Scientist: The target is the twin-arginine translocation signal domain-containing protein from Natrinema.

Target sequence: MDRRGFLTTIGCSSVLGFSGCSMSGKNKQVKTTHRHIKSSSVWNGISSDVSQTIFVPDVVLKNSHANIHTTIDISGPENMDLKPKKTTVMLIIDNIVDRWNREWDGSNQQSGTLAAELDGGGTVSIVSQTTFASGGSVDTTRYEELTPSSG

Starting minibinder sequence: PSEAEQYRQEIISILDKALEKAKREGESDDLKLAIKIFRNPVEELSEEEILLLVEEYNRTTTEPTDDPIEIMFNLHKANTRVMNRLQ

Predicted starting complex, target first:
């Protein structure tokens, strides 16, 4: 069975893309947008019932400098004792342009900001690996379109 | 195998070489992880998407290289453009 059989529609950002600080009601600027294109995950030595979701609740693009707020959510069935250990998140454009790491402390979300110099909009890749105490991992890639305000 | 599948296998071979080079040369854990993770989209692309990826790579790669790590990043950038076109 292919370990990549589970893509969560929660990762489509319909809820958290809006709810990053209530952005559906607070993103009145409508000048700079970011949009989820596609996400996929691969499970290595861990049940595909475990879910890693990359959220991008906010992007600030100013003077060709982008700050991309990212949140990593780890969840699973109530009867599963998830013990995430470490998450590595990378922003990839021409190369690895920024990254952050987190050691997990019992929460189910970790957040950070990825920065890049972007001359205009474009599609970027945000990748995340979370490793677990069991030795398994979940690898997730999110493609995000960044659109500068054009008018 | 189809032309697209031949390209997919060639790309996978290049990614395997990139990972082995990164391990041999003591490259960062971040780089090794990026190479490993990029294999996932390549395996998932449709045959049409693979053909578009190769076309985009050839269109946008102006300086030939035989360094598999550099080829991987060029393929990655081409793939982000293909994903954007197909939405």

Colleague: All structures and outcomes here are computed, so each verdict reflects a predicted interface rather than a measured affinity.

Scientist: The first mutant changes the binder's Asn40 to Arg. The asparagine sits in helix 2, against the target's Val42. How does it fare?

Colleague: It ranks far worse than the starting design, which remains the parent sequence. The arginine still lies against Val42, but the binder shifts on the target. A long, charged side chain may be awkward beside that small nonpolar residue, though the contacts alone don't explain so large a drop.

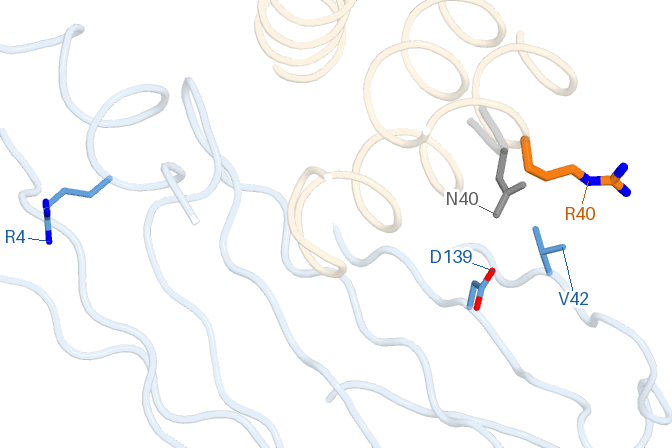
Binder Asn40 to Arg near target Arg4, Val42 and Asp139, with the old side chain gray, the new one orange and target residues blue. Throughout, dashed lines are the polar contacts of just the one model drawn; the description keeps to bonds found in a majority of the models.

Scientist: Also in helix 2, Leu33 rests on the target's Thr88, Met90 and Gln129. What about Leu33 to Tyr?

Colleague: That scores far below the parent sequence and is set aside. The prediction no longer places the binder with any confidence. Leucine lies across three residues of the target's strands, and a rigid ring with a polar hydroxyl probably cannot fit the same space.

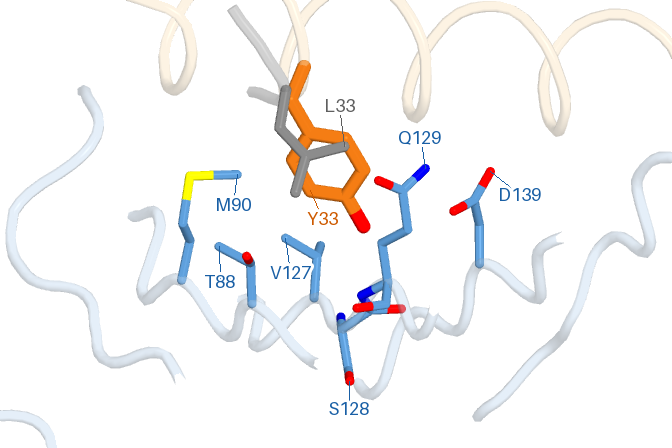
Binder Leu33 to Tyr, with target Thr88, Met90, Val127 and Gln129 among the residues drawn.

Scientist: In binder helix 1, Leu15 makes no consistent contact with the target. What happens with Leu15 to Ala?

Colleague: The change is predicted to be beneficial, and it joins the parent sequence. Alanine makes no steady contact either, but the pose moves. Binder Phe38 now meets target Ile92, binder Met83 meets target Lys38, and the hydrogen bond to target Arg35 passes from binder Gln87 to Asn84. The effect seems indirect, perhaps because a smaller side chain lets the helices settle differently.

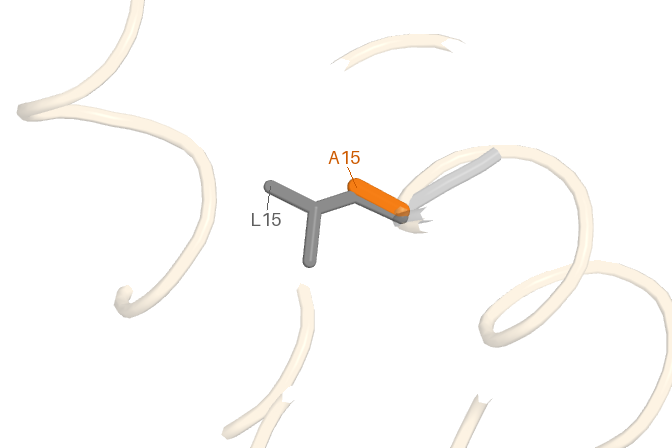
Binder Leu15 to Ala, with the old binder laid onto the new pose and no target residue close enough to draw.

Scientist: Asp30, in binder helix 2, touches the target's Met90 and Arg99 and forms a salt bridge with that arginine. How does Asp30 to Ala compare?

Colleague: It is far inferior by the score, so aspartate stays. Alanine still touches Arg99 but loses the salt bridge and the Met90 contact. As the pose shifts, binder Thr80 leaves target Thr123 and binder Met83 leaves target Lys38. The charge pair likely helps hold the whole binder in register, which a methyl group cannot do.

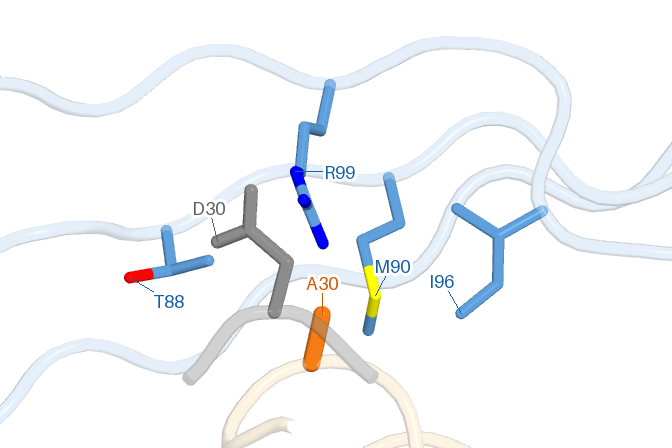
Binder Asp30 to Ala beside target Thr88, Met90, Ile96 and Arg99.

Scientist: Now take Leu33 to Tyr in the parent sequence that carries Ala15. The leucine still sits on target Thr88, Met90 and Gln129.

Colleague: This mutant also ranks far worse and is dropped. Once more, no reliable binding arrangement emerges. The same result in both backgrounds suggests that the difficulty lies in the local fit of tyrosine.

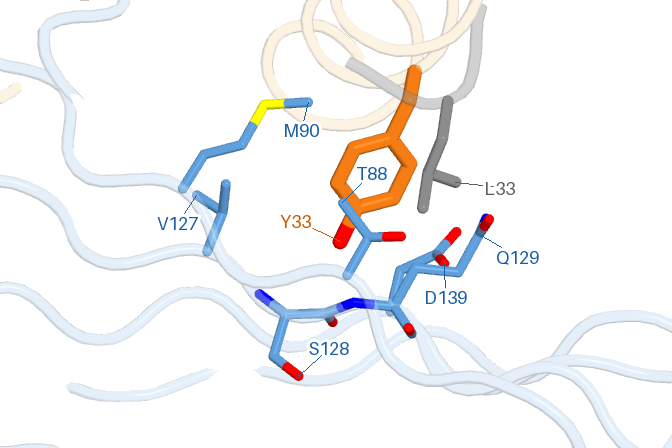
Binder Leu33 to Tyr in the Ala15 background, near target Thr88, Met90, Val127 and Gln129.

Scientist: Pro41, in binder helix 2, has no lasting contact with the target. What does Pro41 to Ala do?

Colleague: It scores above the parent sequence and is carried forward with Ala15. The alanine only grazes target Val42. In the shifted pose, binder Phe73 gains contact with target Ile92 while binder Phe38 loses it, and binder Gln87 regains its hydrogen bond to target Arg35. Binder Asp30 leaves target Met90, and binder Lys36 loses a salt bridge with target Asp139. Proline restricts the backbone and lacks an amide hydrogen, so replacing it may let the helix adopt a more suitable shape.

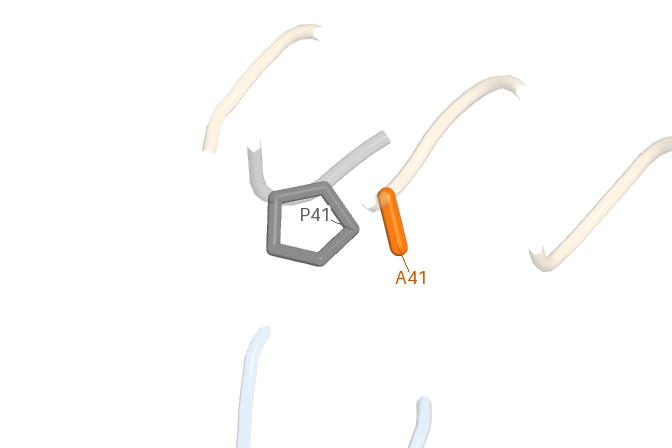
Binder Pro41 to Ala, with no target residue near enough to be drawn.

Scientist: And Arg85 to Lys, in binder helix 4? The arginine doesn't regularly touch the target.

Colleague: That is predicted to be neutral, and the parent sequence keeps arginine. Lysine also stays clear of the target, although the pose moves and binder Gln87 gains a hydrogen bond to the backbone of target Ile37. Exchanging one positive residue for another away from the interface plausibly matters little.

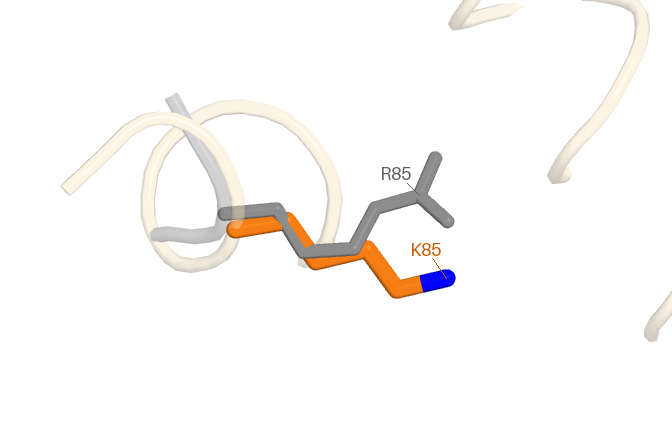
Binder Arg85 to Lys, with the old binder laid onto the new pose and no target residue within drawing range.

Scientist: Back in binder helix 2, Ala34 lies against the target's Met90 and Ile96. What is the verdict on Ala34 to Thr?

Colleague: It is predicted to be severely damaging and is not kept. The binder's placement becomes uncertain. Threonine adds a hydroxyl and a branch next to the backbone, where there may be room for only a methyl group between nonpolar neighbors. It also favors helices less than alanine does.

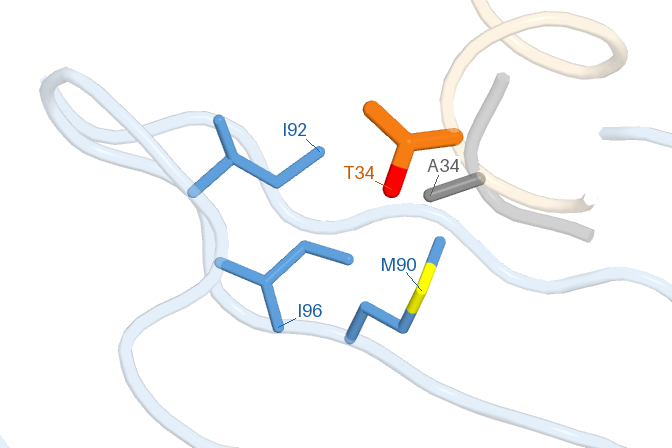
Binder Ala34 to Thr next to target Met90, Ile92 and Ile96.

Scientist: What about Leu33 to Met, at the binder position that touches target Thr88, Met90 and Gln129?

Colleague: It ranks worse, though less drastically than tyrosine, and leucine stays. Methionine reaches the same three residues, so a missing partner doesn't account for the decline. Both replacements are consistent with a site that prefers leucine's compact, branched shape. Tyrosine may be too bulky, while methionine may fit less snugly and give up more flexibility on binding.

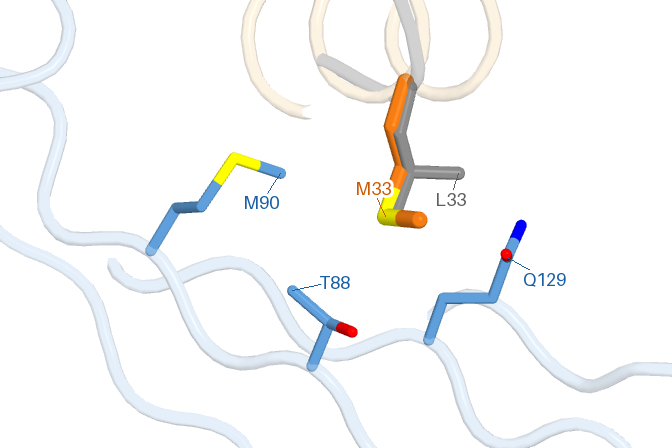
Binder Leu33 to Met against target Thr88, Met90 and Gln129.

Scientist: One helical turn along, binder Ile37 contacts the target's Val127 and Asp139. How does Ile37 to Tyr do?

Colleague: It scores far below the parent sequence and is discarded. The prediction fails to settle on a convincing pose. As at position 33, an aromatic ring probably needs more room than there is between this helix and the target's strands.

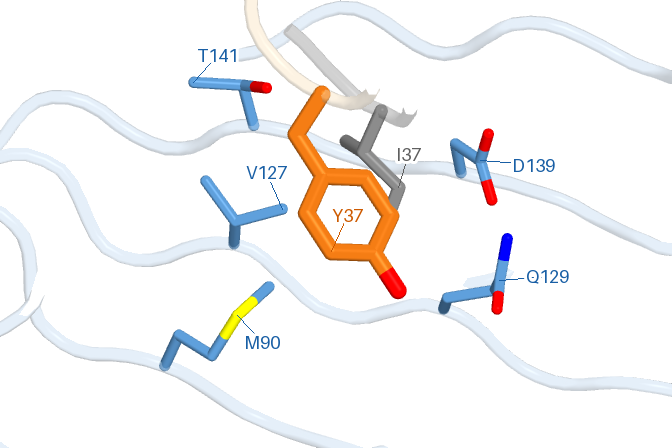
Binder Ile37 to Tyr, with target Met90, Val127, Asp139 and Thr141 among the residues drawn.

Scientist: Asn79, in binder helix 4, makes a hydrogen bond to the target's Tyr143. What comes of Asn79 to Gln?

Colleague: The change is predicted to be tolerated, ranking about level, so the parent sequence stands. Glutamine only brushes Tyr143, and the pose adjusts. Binder Asn84 gives up a hydrogen bond to target Thr123, but gains contact with Tyr143 and a hydrogen bond to the backbone of target Glu144. Binder Glu44 reaches target Val42, while binder Glu49 loses its salt bridge with target Lys38 and binder Lys77 stops packing against target Asp94. These gains and losses may roughly cancel.

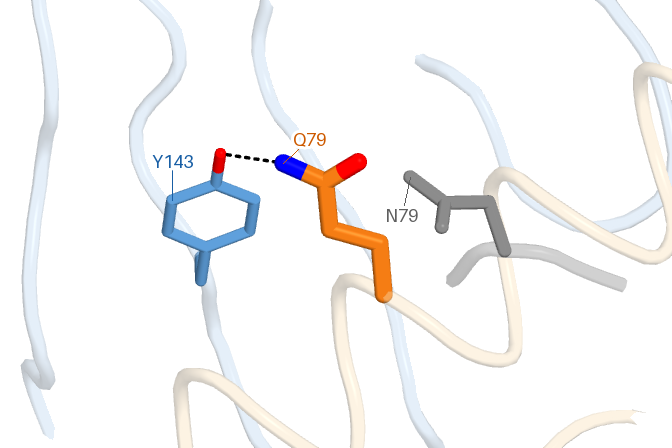
Binder Asn79 to Gln beside target Tyr143.

Scientist: Thr65 sits in a binder loop, without a stable target contact. What about Thr65 to Glu?

Colleague: It ranks about the same and is not adopted. The pose shifts, but glutamate finds no regular partner on the target, which probably explains why the added charge makes so little difference.

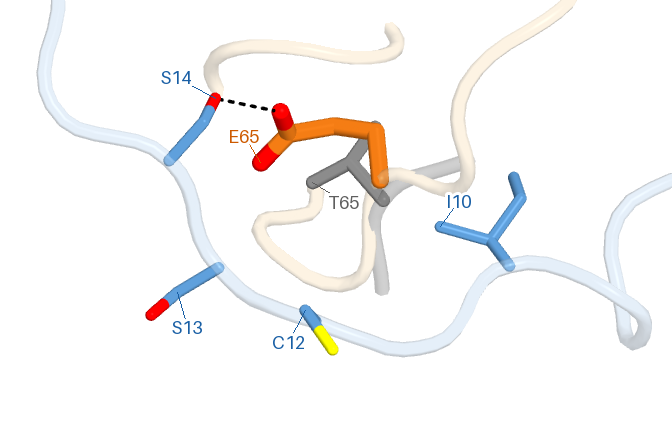
Binder Thr65 to Glu near target Ile10, Cys12, Ser13 and Ser14, with the old binder laid onto the new pose.

Scientist: And Glu55 to Asp, in binder helix 3? The glutamate has no persistent contact with the target.

Colleague: That one is predicted to be neutral, so glutamate remains. Aspartate keeps the charge on a shorter side chain and likewise makes no steady contact, so the interface has little apparent reason to respond.

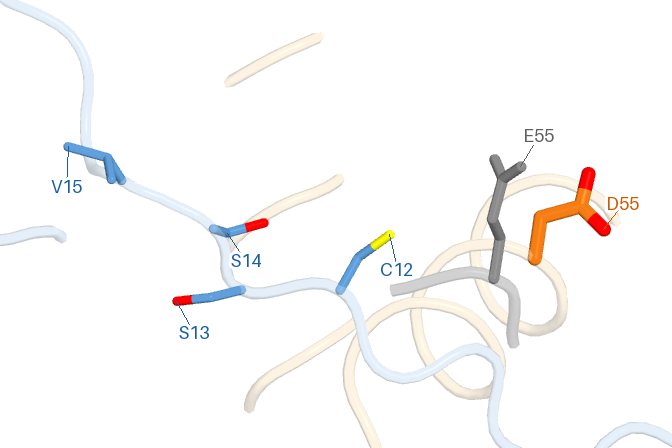
Binder Glu55 to Asp near target Cys12, Ser13, Ser14 and Val15.

Scientist: Met72 is in binder helix 4 and doesn't consistently touch the target. How does Met72 to Phe compare?

Colleague: It is superior by the score, and Phe72 joins Ala15 and Ala41 in the parent sequence. The ring makes no steady target contact itself, but the binder repositions. Its Asn40 trades a hydrogen bond with target Asp139 for one with target Asn44, its Thr80 forms a hydrogen bond to target Ser125, and its Arg81 meets target Thr123. Binder Ala34 leaves target Ile96, and the salt bridge from binder Glu49 to target Lys38 goes. Phenylalanine may alter packing within the binder, and with it the way helices 2 and 4 face the target.

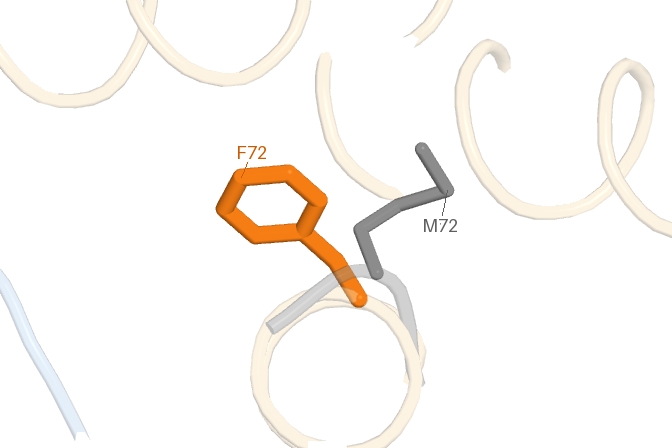
Binder Met72 to Phe, with no target residue close enough to show.

Scientist: In the same helix, binder His76 leans on the target's Ile92. What happens with His76 to Gln?

Colleague: It is predicted to be deleterious, so histidine is retained. Glutamine still touches Ile92 and adds a hydrogen bond to target Ser125. In the altered pose, binder Asn40 regains target Val42 and Asp139, and binder Glu49 pairs with target Lys38 again. However, binder Thr80 loses its own bond to Ser125, and binder Phe73 comes away from target Ile92 and Asp94. Histidine's flat ring may support the packing around Ile92 in a way the new polar contacts cannot replace.

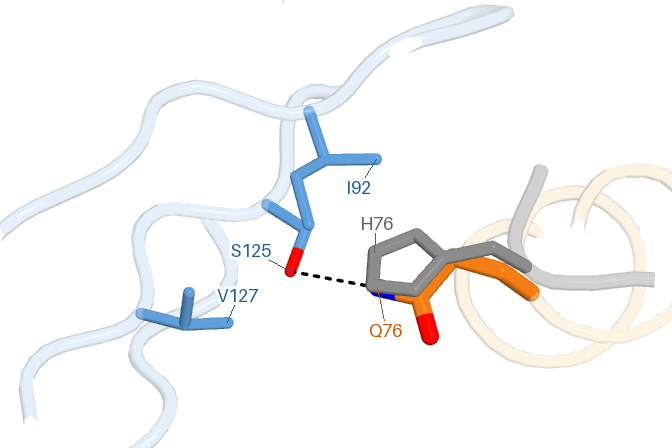
Binder His76 to Gln beside target Ile92, Ser125 and Val127.

Scientist: Ile14, in binder helix 1, has no regular target contact. What about Ile14 to Phe?

Colleague: It scores about level with the parent sequence and is not carried forward. The phenylalanine reaches target Leu7, and with a shift in pose binder Leu31 meets target Ile96. These additional nonpolar contacts bring no clear gain, and the contacts alone don't show why.

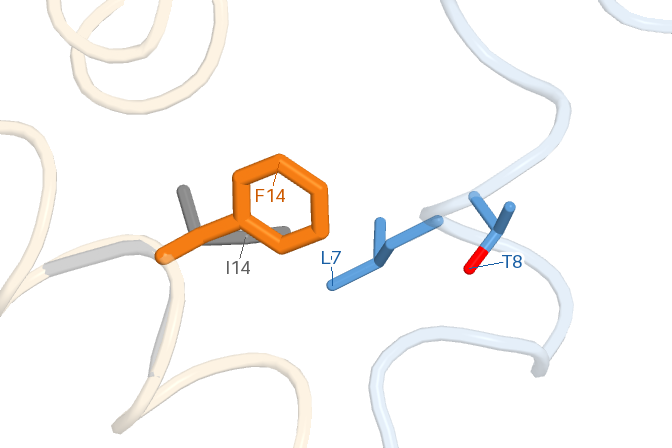
Binder Ile14 to Phe near target Leu7 and Thr8, with the old binder laid onto the new pose.

Scientist: Which design comes out best overall?

Colleague: The one combining Leu15 to Ala, Pro41 to Ala and Met72 to Phe. It ranks far better than the starting design, and its interface is predicted with confidence.

Its sequence is: PSEAEQYRQEIISIADKALEKAKREGESDDLKLAIKIFRNAVEELSEEEILLLVEEYNRTTTEPTDDPIEIFFNLHKANTRVMNRLQ

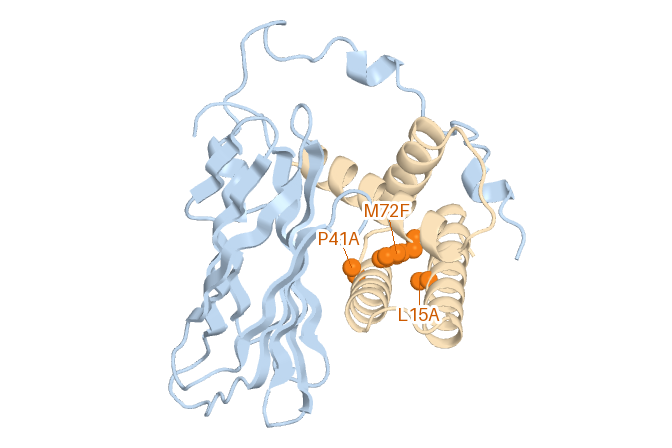
The whole final complex, with the target pale blue, the binder pale orange and the side chains that differ from the start as orange spheres.

Scientist: So what does this target want from a binder?

Colleague: The predictions favor two helices laid against its strands and neighboring loops. On binder helix 2, they favor an acidic residue at 30 to pair with target Arg99, leucine at 33 against target Thr88, Met90 and Gln129, a small alanine at 34 against Met90, and isoleucine at 37 against target Val127 and Asp139. Asparagine at 40 supplies a hydrogen bond to target Asn44.

On binder helix 4, histidine is preferred to glutamine at 76, beside target Ile92. Binder Phe73 covers target Ile92 and Asp94 through Ile96, and binder Lys77 pairs with Asp94. Further along, binder Thr80, Arg81, Met83 and Asn84 engage the patch formed by target Thr123, Ser125, Tyr143 and Glu144. Target Phe6 also lies against binder Glu10, Ile11, Tyr57 and Leu75. Apart from 76, none of these binder positions is varied here, so their preferences remain untested.

The predictions argue against removing the charge at binder position 30, or placing tyrosine at 33 or 37, methionine at 33, threonine at 34 or arginine at 40. They favor preserving those contact residues and adjusting the scaffold around them, with alanine at 15 and 41 and phenylalanine at 72, all of which make little or no direct contact with the target.